User: The target is SigW, an ECF RNA polymerase sigma factor from Alphaproteobacteria, possibly shown as a single domain.
Target sequence: MSTARRIYEEYLVASTRTGDKKAAIELVELRGPRLLLHATRLLGNHDEAQDAVQDAWIDIFKGLKSLRSDAAFPVWALRIVTRKCAALIKGKQRDRSLAAALAPEMPQLVEPPPGVSRDLAQAIAALPSAQAATVALFYLEDLSLTEVSIALDIPVGTVKSRLSLARRNLKTALEGENDV
Starting binder, a 66-residue minibinder: MSYYEEKMRMFERKYEEYDRAYERAKAEAEGEEGEELAEELEGDALFYFYLYVIFRWFYELEKRRQ

Co-folded model of the target and the binder:
Amino acid sequence: MSTARRIYEEYLVASTRTGDKKAAIELVELRGPRLLLHATRLLGNHDEAQDAVQDAWIDIFKGLKSLRSDAAFPVWALRIVTRKCAALIKGKQRDRSLAAALAPEMPQLVEPPPGVSRDLAQAIAALPSAQAATVALFYLEDLSLTEVSIALDIPVGTVKSRLSLARRNLKTALEGENDV
Amino acid sequence: MSYYEEKMRMFERKYEEYDRAYERAKAEAEGEEGEELAEELEGDALFYFYLYVIFRWFYELEKRRQ
């Protein structure tokens, strides 16, 4: 991830907080795809991910003036998405007896993030949901271990163990299963 | 009309309505009460603009996937 992009996003956040309307449009265009990818990894369902991100954006704009640091915006926004996704997952668990009669919706492949190969994006999408989200935040979004812990609302130790498992799975996937 | 297009147009109209109301209230403000009304309208206009931006983005995503 580019440091220049992080700085530009901070500028857009600061400008949006002052009421700059063009900045708000650009902020949603810049951050929106990454929030949608995050929700898709957590939910495995594109339509549910869109609903979660829609609700998240409403909360993001409601809370934007309360955000203490423009630099904190990406992690803060990701955490809001994580919580919306968790609420959807919890609701689905309550409906499990009804859902047993219905086929679950299959995960869909999404466009890779800018600067990421299609092979890498597909390998991440093939990981178990928790590993995929953790890997994407750490390697593709360039978040620190602490930032990933905050964004996913999980302990740092859990982040480390998920990354360890994911590294093995990614290595196998990128080298090809039969490339021995 | 798609759900996202309908919402986008609705929030755009709401923004324009409240922005006009804000400009009128600002021009006519007398005392603290008049200034408070203008500030409330300004905040409402801005939030409707944010809702417009959100639904505009989803509408553009919907168009790209067709």
Where on the target does this binder sit?

Expert: It sits on a mostly helical surface of the target, between Thr16 and Lys62. The binder's second helix supplies most of the contacts. Its Phe49, Val53 and Trp57 lie along target residues from Lys21 to Pro33, while Phe47 and Ile54 meet the target's Phe61. Tyr50 packs on Thr16, Ala24 and Phe61, and its side chain hydrogen-bonds to the backbone of Thr16. From the first helix, Tyr4 hydrogen-bonds to the target's Gln50. The structures and the effects on binding are computational predictions, not measurements, and no experiment has tested them.

User: Take the binder's Ile54, in the second helix, which packs against the target's Trp57, Ile58 and Phe61. The first candidate puts arginine in place of Ile54. What happens?

Expert: The candidate is far less likely to bind, by the model, so the starting design remains the running best. No trustworthy placement of Arg54 on the target emerges. A likely reason is that a long, charged side chain is a poor match for a greasy, aromatic patch.

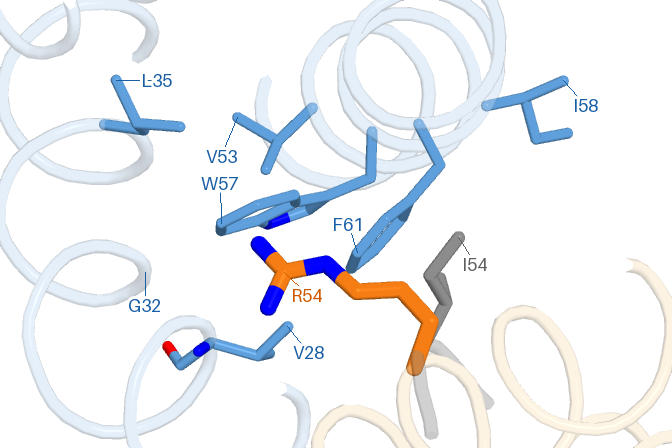
Arginine in place of Ile54, laid onto the earlier design's pose, with the old side chain gray, the new one orange and target residues, including Trp57, Ile58 and Phe61, blue. Dashes in these pictures mark polar contacts in a single prediction; the text counts only contacts that most of the models share.

User: Next is Phe49, also in the second helix, which lies against the target's Lys21 and Ile25. The change is valine in place of Phe49. Does a smaller hydrophobic residue do the job?

Expert: By the model, this one too is far less likely to bind, and the running best stands. The binding pose can no longer be predicted with confidence. Valine is still hydrophobic, so the loss probably reflects its smaller size and missing aromatic ring.

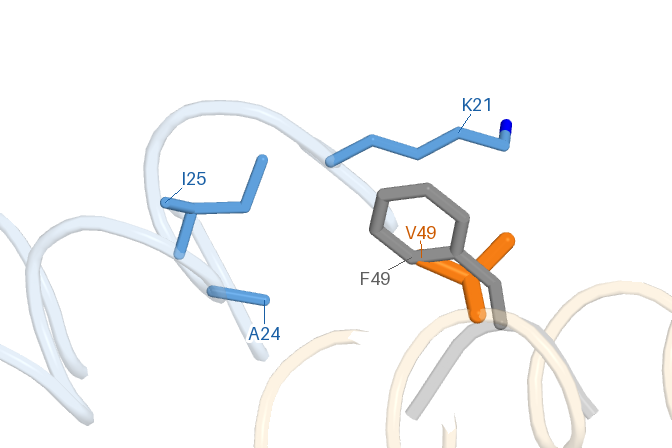
Valine in place of Phe49, laid onto the earlier design's pose, near target residues Lys21, Ala24 and Ile25.

User: Phe58 follows binder Trp57 in the second helix and touches the target's Gln50, Val53 and Gln54. What does leucine in place of Phe58 do?

Expert: It makes the candidate more likely to bind, by the model, and leucine is carried forward in the new running best. Leu58 itself keeps only the contact with Gln54. Around it, binder Trp57 gains contact with the target's Val53 and Trp57 but loses Glu29, and binder Arg65 forms a salt bridge with the target's Asp47. Those neighboring gains may outweigh what position 58 gives up, though the contacts don't prove it.

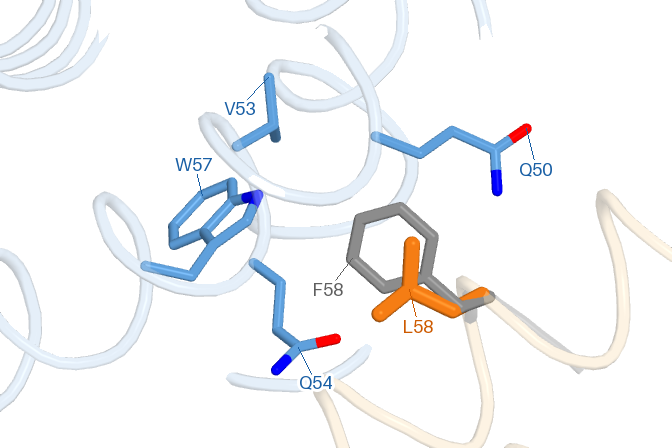
Leucine in place of Phe58, with target residues Gln50, Val53, Gln54 and Trp57.

User: Now Phe47, near the start of the second helix, which packs on the target's Phe61 and Lys62. The candidate has tryptophan in place of Phe47. Is a bigger aromatic residue useful there?

Expert: The model rates it far more likely to bind than the running best, so tryptophan is kept and the running best now carries both Trp47 and Leu58. Trp47 holds on to Phe61 and Lys62 and adds the target's Ile58, a contact that binder Leu51 gives up. The larger aromatic surface probably suits this hydrophobic spot beside a lysine.

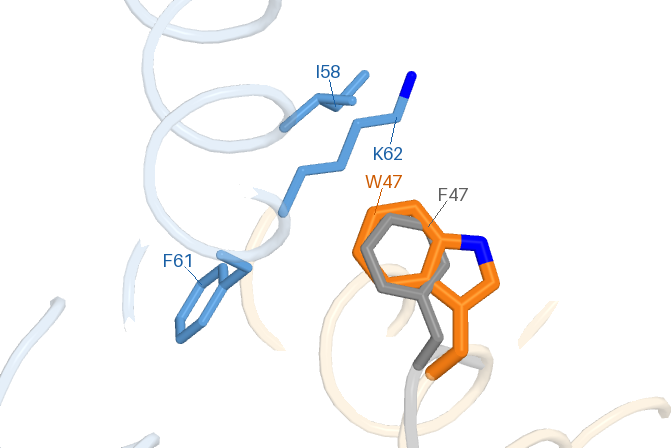
Tryptophan in place of Phe47, with target residues Ile58, Phe61 and Lys62.

User: Stay at that position. Trp47 now covers the target's Ile58, Phe61 and Lys62. What if isoleucine goes in place of Trp47?

Expert: Binding becomes far less likely, by the model, and Trp47 stays. The binder is placed differently, with Ile47 against the target's Tyr139, Arg167 and Leu170, well outside the original site. Isoleucine is hydrophobic but smaller and not aromatic, which may leave the intended pose without enough support.

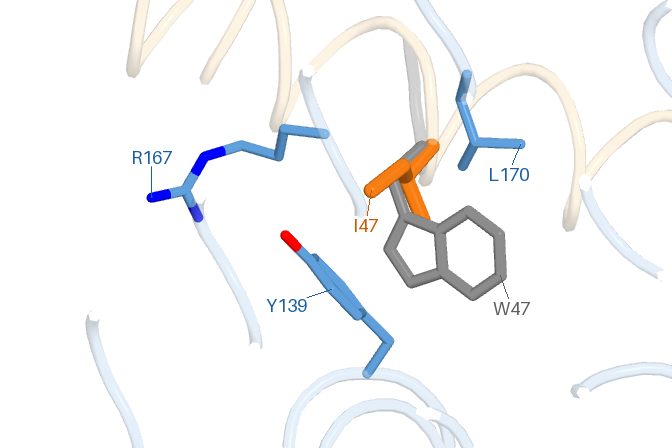
Isoleucine in place of Trp47, with the old binder laid onto the new pose, near target residues Tyr139, Arg167 and Leu170.

User: Back to Phe49, which still packs on the target's Lys21 and Ile25. This candidate has glutamine in place of Phe49. Could a polar side chain work beside that lysine?

Expert: Not according to the model, which finds it less likely to bind; the running best is unchanged. The pose differs, and Gln49 has no lasting contact with the target. Glutamine is polar and lacks the ring, so it probably cannot replace phenylalanine's hydrophobic packing on Ile25.

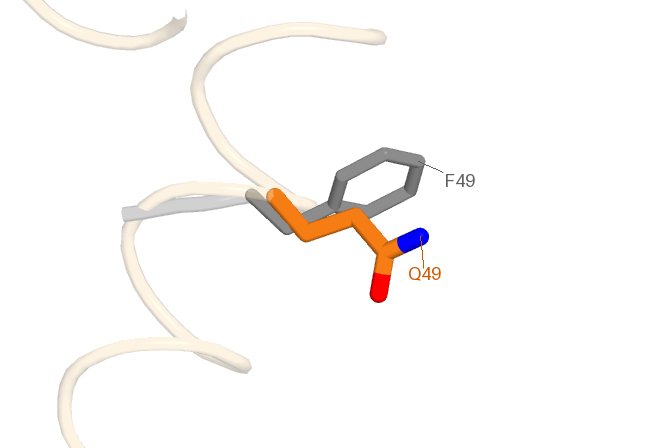
Glutamine in place of Phe49, with the old binder laid onto the new pose and no target residue close enough to be drawn.

User: Tyr50 does two things: it packs on the target's Thr16, Ala24 and Phe61, and its side chain hydrogen-bonds to the backbone of Thr16. What about histidine in place of Tyr50?

Expert: The running best stays, because the candidate is far less likely to bind, by the model. No reliable pose is predicted for it. Histidine is aromatic and can hydrogen-bond, but it is smaller and more polar than tyrosine, so it may not fill both roles.

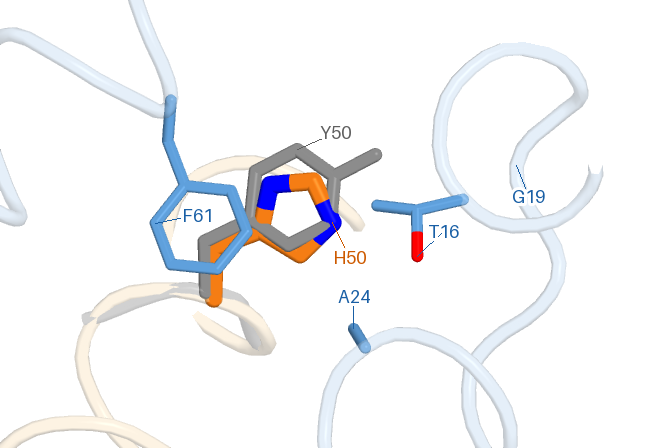
Histidine in place of Tyr50, laid onto the earlier design's pose, near target residues Thr16, Gly19, Ala24 and Phe61.

User: Leu61, toward the end of the second helix, only grazes the target's Leu36. Would phenylalanine in place of Leu61 make more of that contact?

Expert: The candidate is less likely to bind, by the model, and Leu61 is retained. The contact itself does grow: Phe61 packs properly on the target's Leu36, while binder Tyr4 loses its hydrogen bond to the target's Gln50. The contacts alone don't settle why the trade is unfavorable.

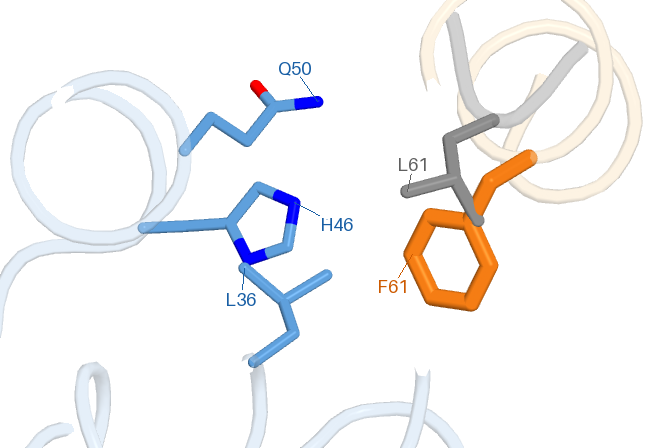
Phenylalanine in place of Leu61, with target residues Leu36, His46 and Gln50.

User: Position 58 again. Leu58 in the running best rests on the target's Gln54. How does methionine in place of Leu58 compare?

Expert: It is about as likely to bind, by the model, so nothing is gained and Leu58 stays. Met58 touches both Gln50 and Gln54, and binder Leu61 now packs on the target's Leu36, but the hydrogen bond from Tyr4 to Gln50 disappears. Leucine and methionine are both flexible, non-aromatic hydrophobics, which may be why they are interchangeable here. Losing the Tyr4 bond carries no clear cost in this case.

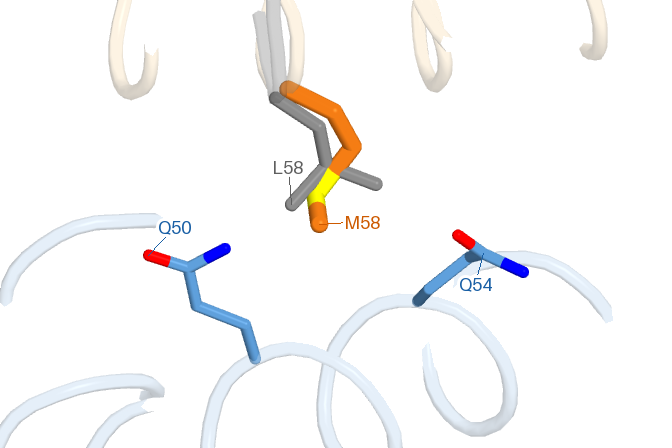
Methionine in place of Leu58, with target residues Gln50 and Gln54.

User: Phe49 sits by the target's Lys21 as well as Ile25. Glutamate in place of Phe49 would bring a negative charge near that lysine. Does it help?

Expert: No, the candidate is far less likely to bind, by the model, and the running best holds. The pose changes, and Glu49 makes no steady contact with the target, so no salt bridge with Lys21 appears. The likely reason is that a charged group cannot replace the hydrophobic packing lost with phenylalanine.

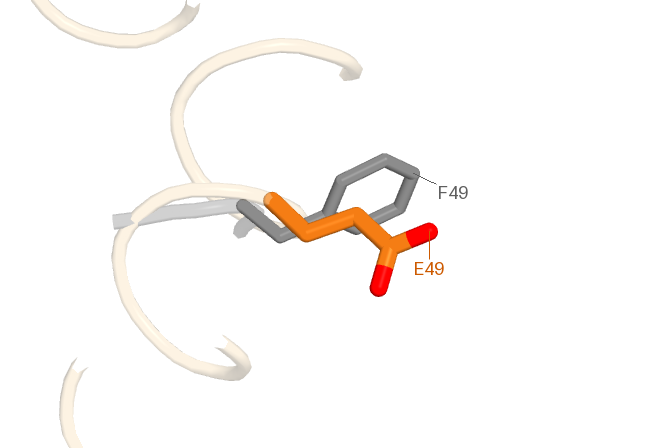
Glutamate in place of Phe49, with the old binder laid onto the new pose and no target residue close enough to be drawn.

User: Phe55, in the second helix, has one listed contact, with the target's Gln54. The candidate has isoleucine in place of Phe55. Is that position forgiving?

Expert: Surprisingly, no: by the model the candidate is far less likely to bind, and Phe55 remains. The predicted pose is too uncertain to read contacts from. One contact with Gln54 doesn't explain so large a drop. All that can be said is that isoleucine lacks phenylalanine's aromatic ring.

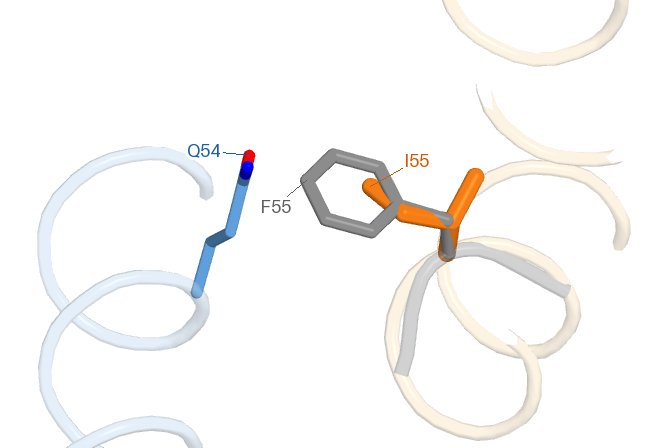
Isoleucine in place of Phe55, near target residue Gln54.

User: Over to the first helix, where Tyr15 packs on the target's Lys21. What does glutamate in place of Tyr15 do?

Expert: It leaves binding about as likely, by the model, so the running best keeps Tyr15. Glu15 forms a salt bridge with Lys21 where tyrosine had packed. One kind of contact with the lysine seems to substitute for the other, as their opposite charges would allow.

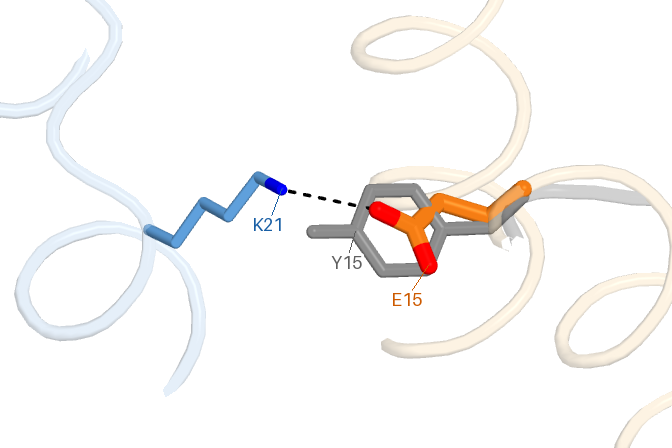
Glutamate in place of Tyr15, with target residue Lys21.

User: And tryptophan in place of Tyr15, with the same starting contact on Lys21?

Expert: Again the model sees no real difference: the candidate is about as likely to bind, and Tyr15 stays. Trp15 packs on Lys21 much as tyrosine does. Swapping one large aromatic for another probably changes little here.

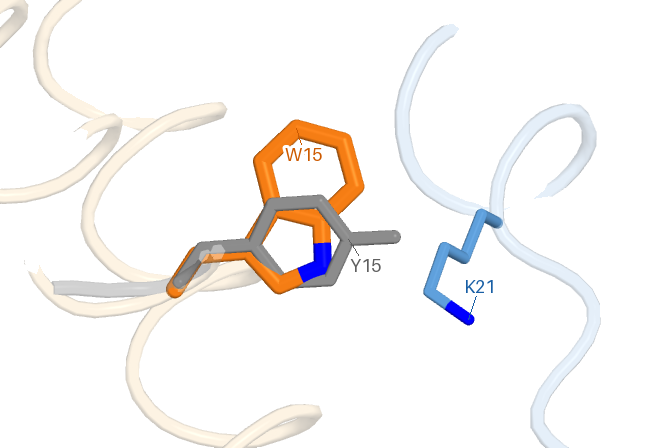
Tryptophan in place of Tyr15, with target residue Lys21.

User: Tyr3, near the start of the first helix, makes only marginal contact with the target's Gln54. What about aspartate in place of Tyr3?

Expert: The model puts it level with the running best, about as likely to bind, and the running best is kept. Asp3 has no steady contact with the target. Since tyrosine contributed so little there, its removal probably costs little.

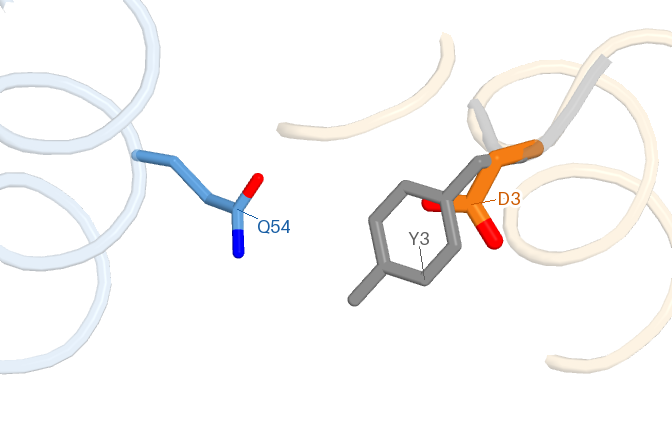
Aspartate in place of Tyr3, near target residue Gln54.

User: Return to Phe49, the residue on Lys21 and Ile25. Leucine in place of Phe49 keeps the side chain hydrophobic and fairly large. Is that enough?

Expert: It isn't, by the model: the candidate is far less likely to bind, and Phe49 stays. The binder adopts a different pose in which Leu49 has no steady target contact. As leucine is hydrophobic too, the aromatic ring itself probably matters here.

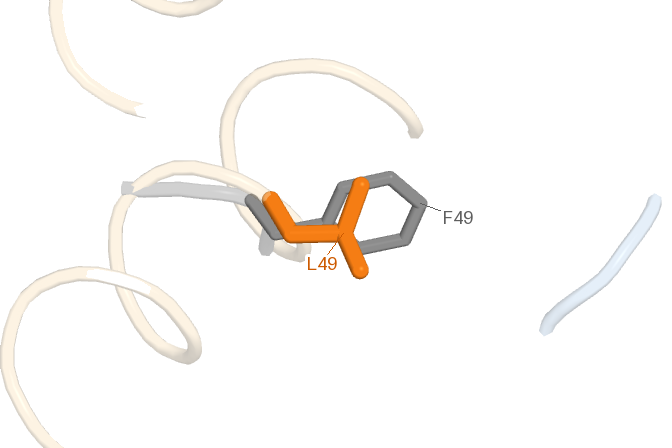
Leucine in place of Phe49, with the old binder laid onto the new pose and no target residue close enough to be drawn.

User: Ile54 still packs on the target's Trp57, Ile58 and Phe61. How does valine in place of Ile54 fare?

Expert: About as likely to bind as the running best, by the model, so Ile54 is retained. Val54 keeps Trp57 and Phe61 and lets go of Ile58. It is slightly smaller but still hydrophobic, which is probably what the patch requires.

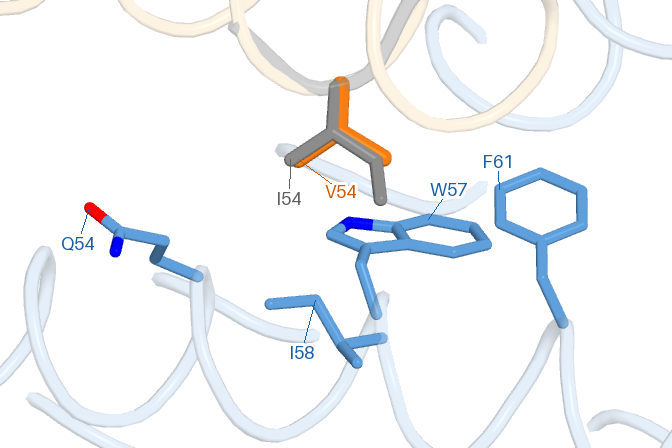
Valine in place of Ile54, with target residues Gln54, Trp57, Ile58 and Phe61.

User: Phenylalanine in place of Tyr50 removes only the hydroxyl. Tyr50 packs on the target's Thr16, Ala24 and Phe61 and hydrogen-bonds to Thr16's backbone. How much does that hydroxyl matter?

Expert: A great deal, by the model: the candidate is far less likely to bind, and Tyr50 stays. Phe50 still packs on all three target residues, but the hydrogen bond is gone and the pose shifts. The lost bond is the likeliest cause, since the aromatic packing survives.

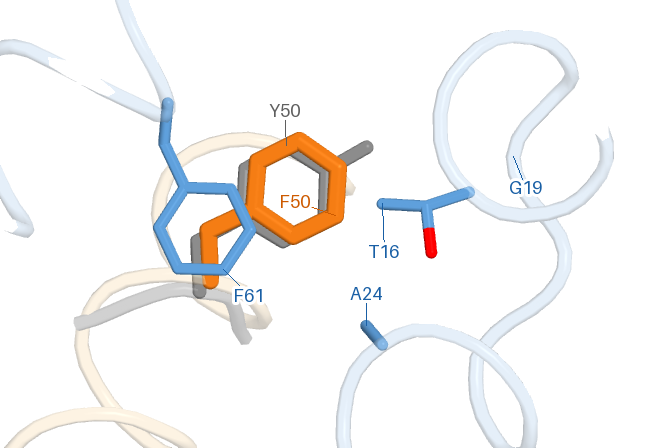
Phenylalanine in place of Tyr50, with target residues Thr16, Gly19, Ala24 and Phe61.

User: Binder Trp57 packs on the target's Val28, Gly32, Pro33, Val53 and Trp57. What happens with asparagine in place of binder Trp57?

Expert: By the model, binding is far less likely, and the running best is unchanged. No dependable pose comes out. A small polar side chain probably cannot replace a large aromatic one across so broad a hydrophobic surface.

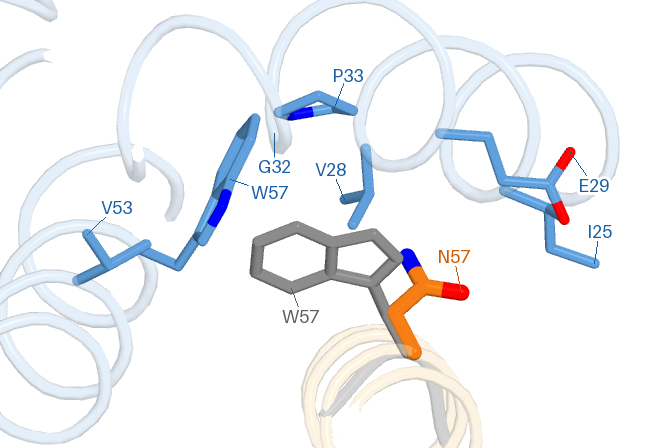
Asparagine in place of binder Trp57, laid onto the earlier design's pose, near target residues Ile25, Val28, Glu29, Gly32, Pro33, Val53 and Trp57.

User: So which design comes out on top?

Expert: The one with tryptophan at 47 and leucine at 58, which is far more likely to bind than the starting design, by the model.
Final binder: MSYYEEKMRMFERKYEEYDRAYERAKAEAEGEEGEELAEELEGDALWYFYLYVIFRWLYELEKRRQ

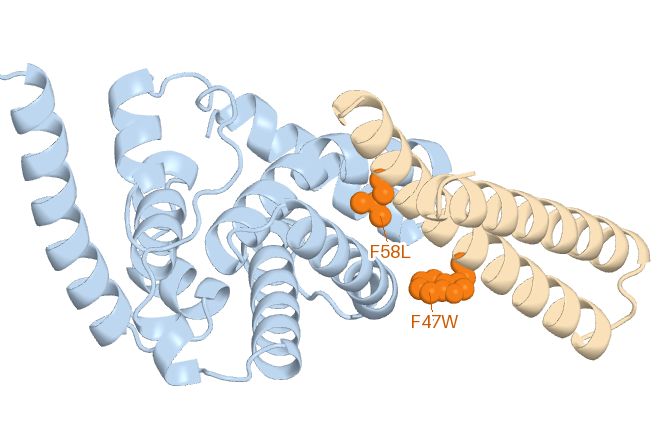
The whole final complex, with the target pale blue, the binder pale orange and the side chains that differ from the start as orange spheres.

User: What does this target want from a binder, then?

Expert: The predictions favor a second helix with a hydrophobic, largely aromatic face. Position 47 wants tryptophan against the target's Ile58, Phe61 and Lys62; phenylalanine is weaker there, and isoleucine is far worse than tryptophan. Position 49 wants phenylalanine on Lys21 and Ile25, since valine, leucine, glutamine and glutamate all do worse. Position 50 wants tyrosine, for its packing and its hydrogen bond to Thr16's backbone. Position 54 accepts isoleucine or valine but not arginine. Position 57 favors tryptophan over asparagine, the one alternative tried. Position 55 favors phenylalanine over isoleucine, for reasons the contacts leave open. At 58, leucine and methionine come out about even, and leucine improves on phenylalanine.

The first helix is more lenient: position 15 takes tyrosine, tryptophan or glutamate beside Lys21, and position 3 tolerates aspartate. What to avoid is polar or charged residues at 49, 54 and 57, and the assumption that any hydrophobic residue can stand in for an aromatic one at 47, 49 or 55. Extra contact isn't a reliable guide either, as phenylalanine at 61 shows. One open point is binder Glu60, which sits near the target's Glu29 with the same charge; no change there has been tried.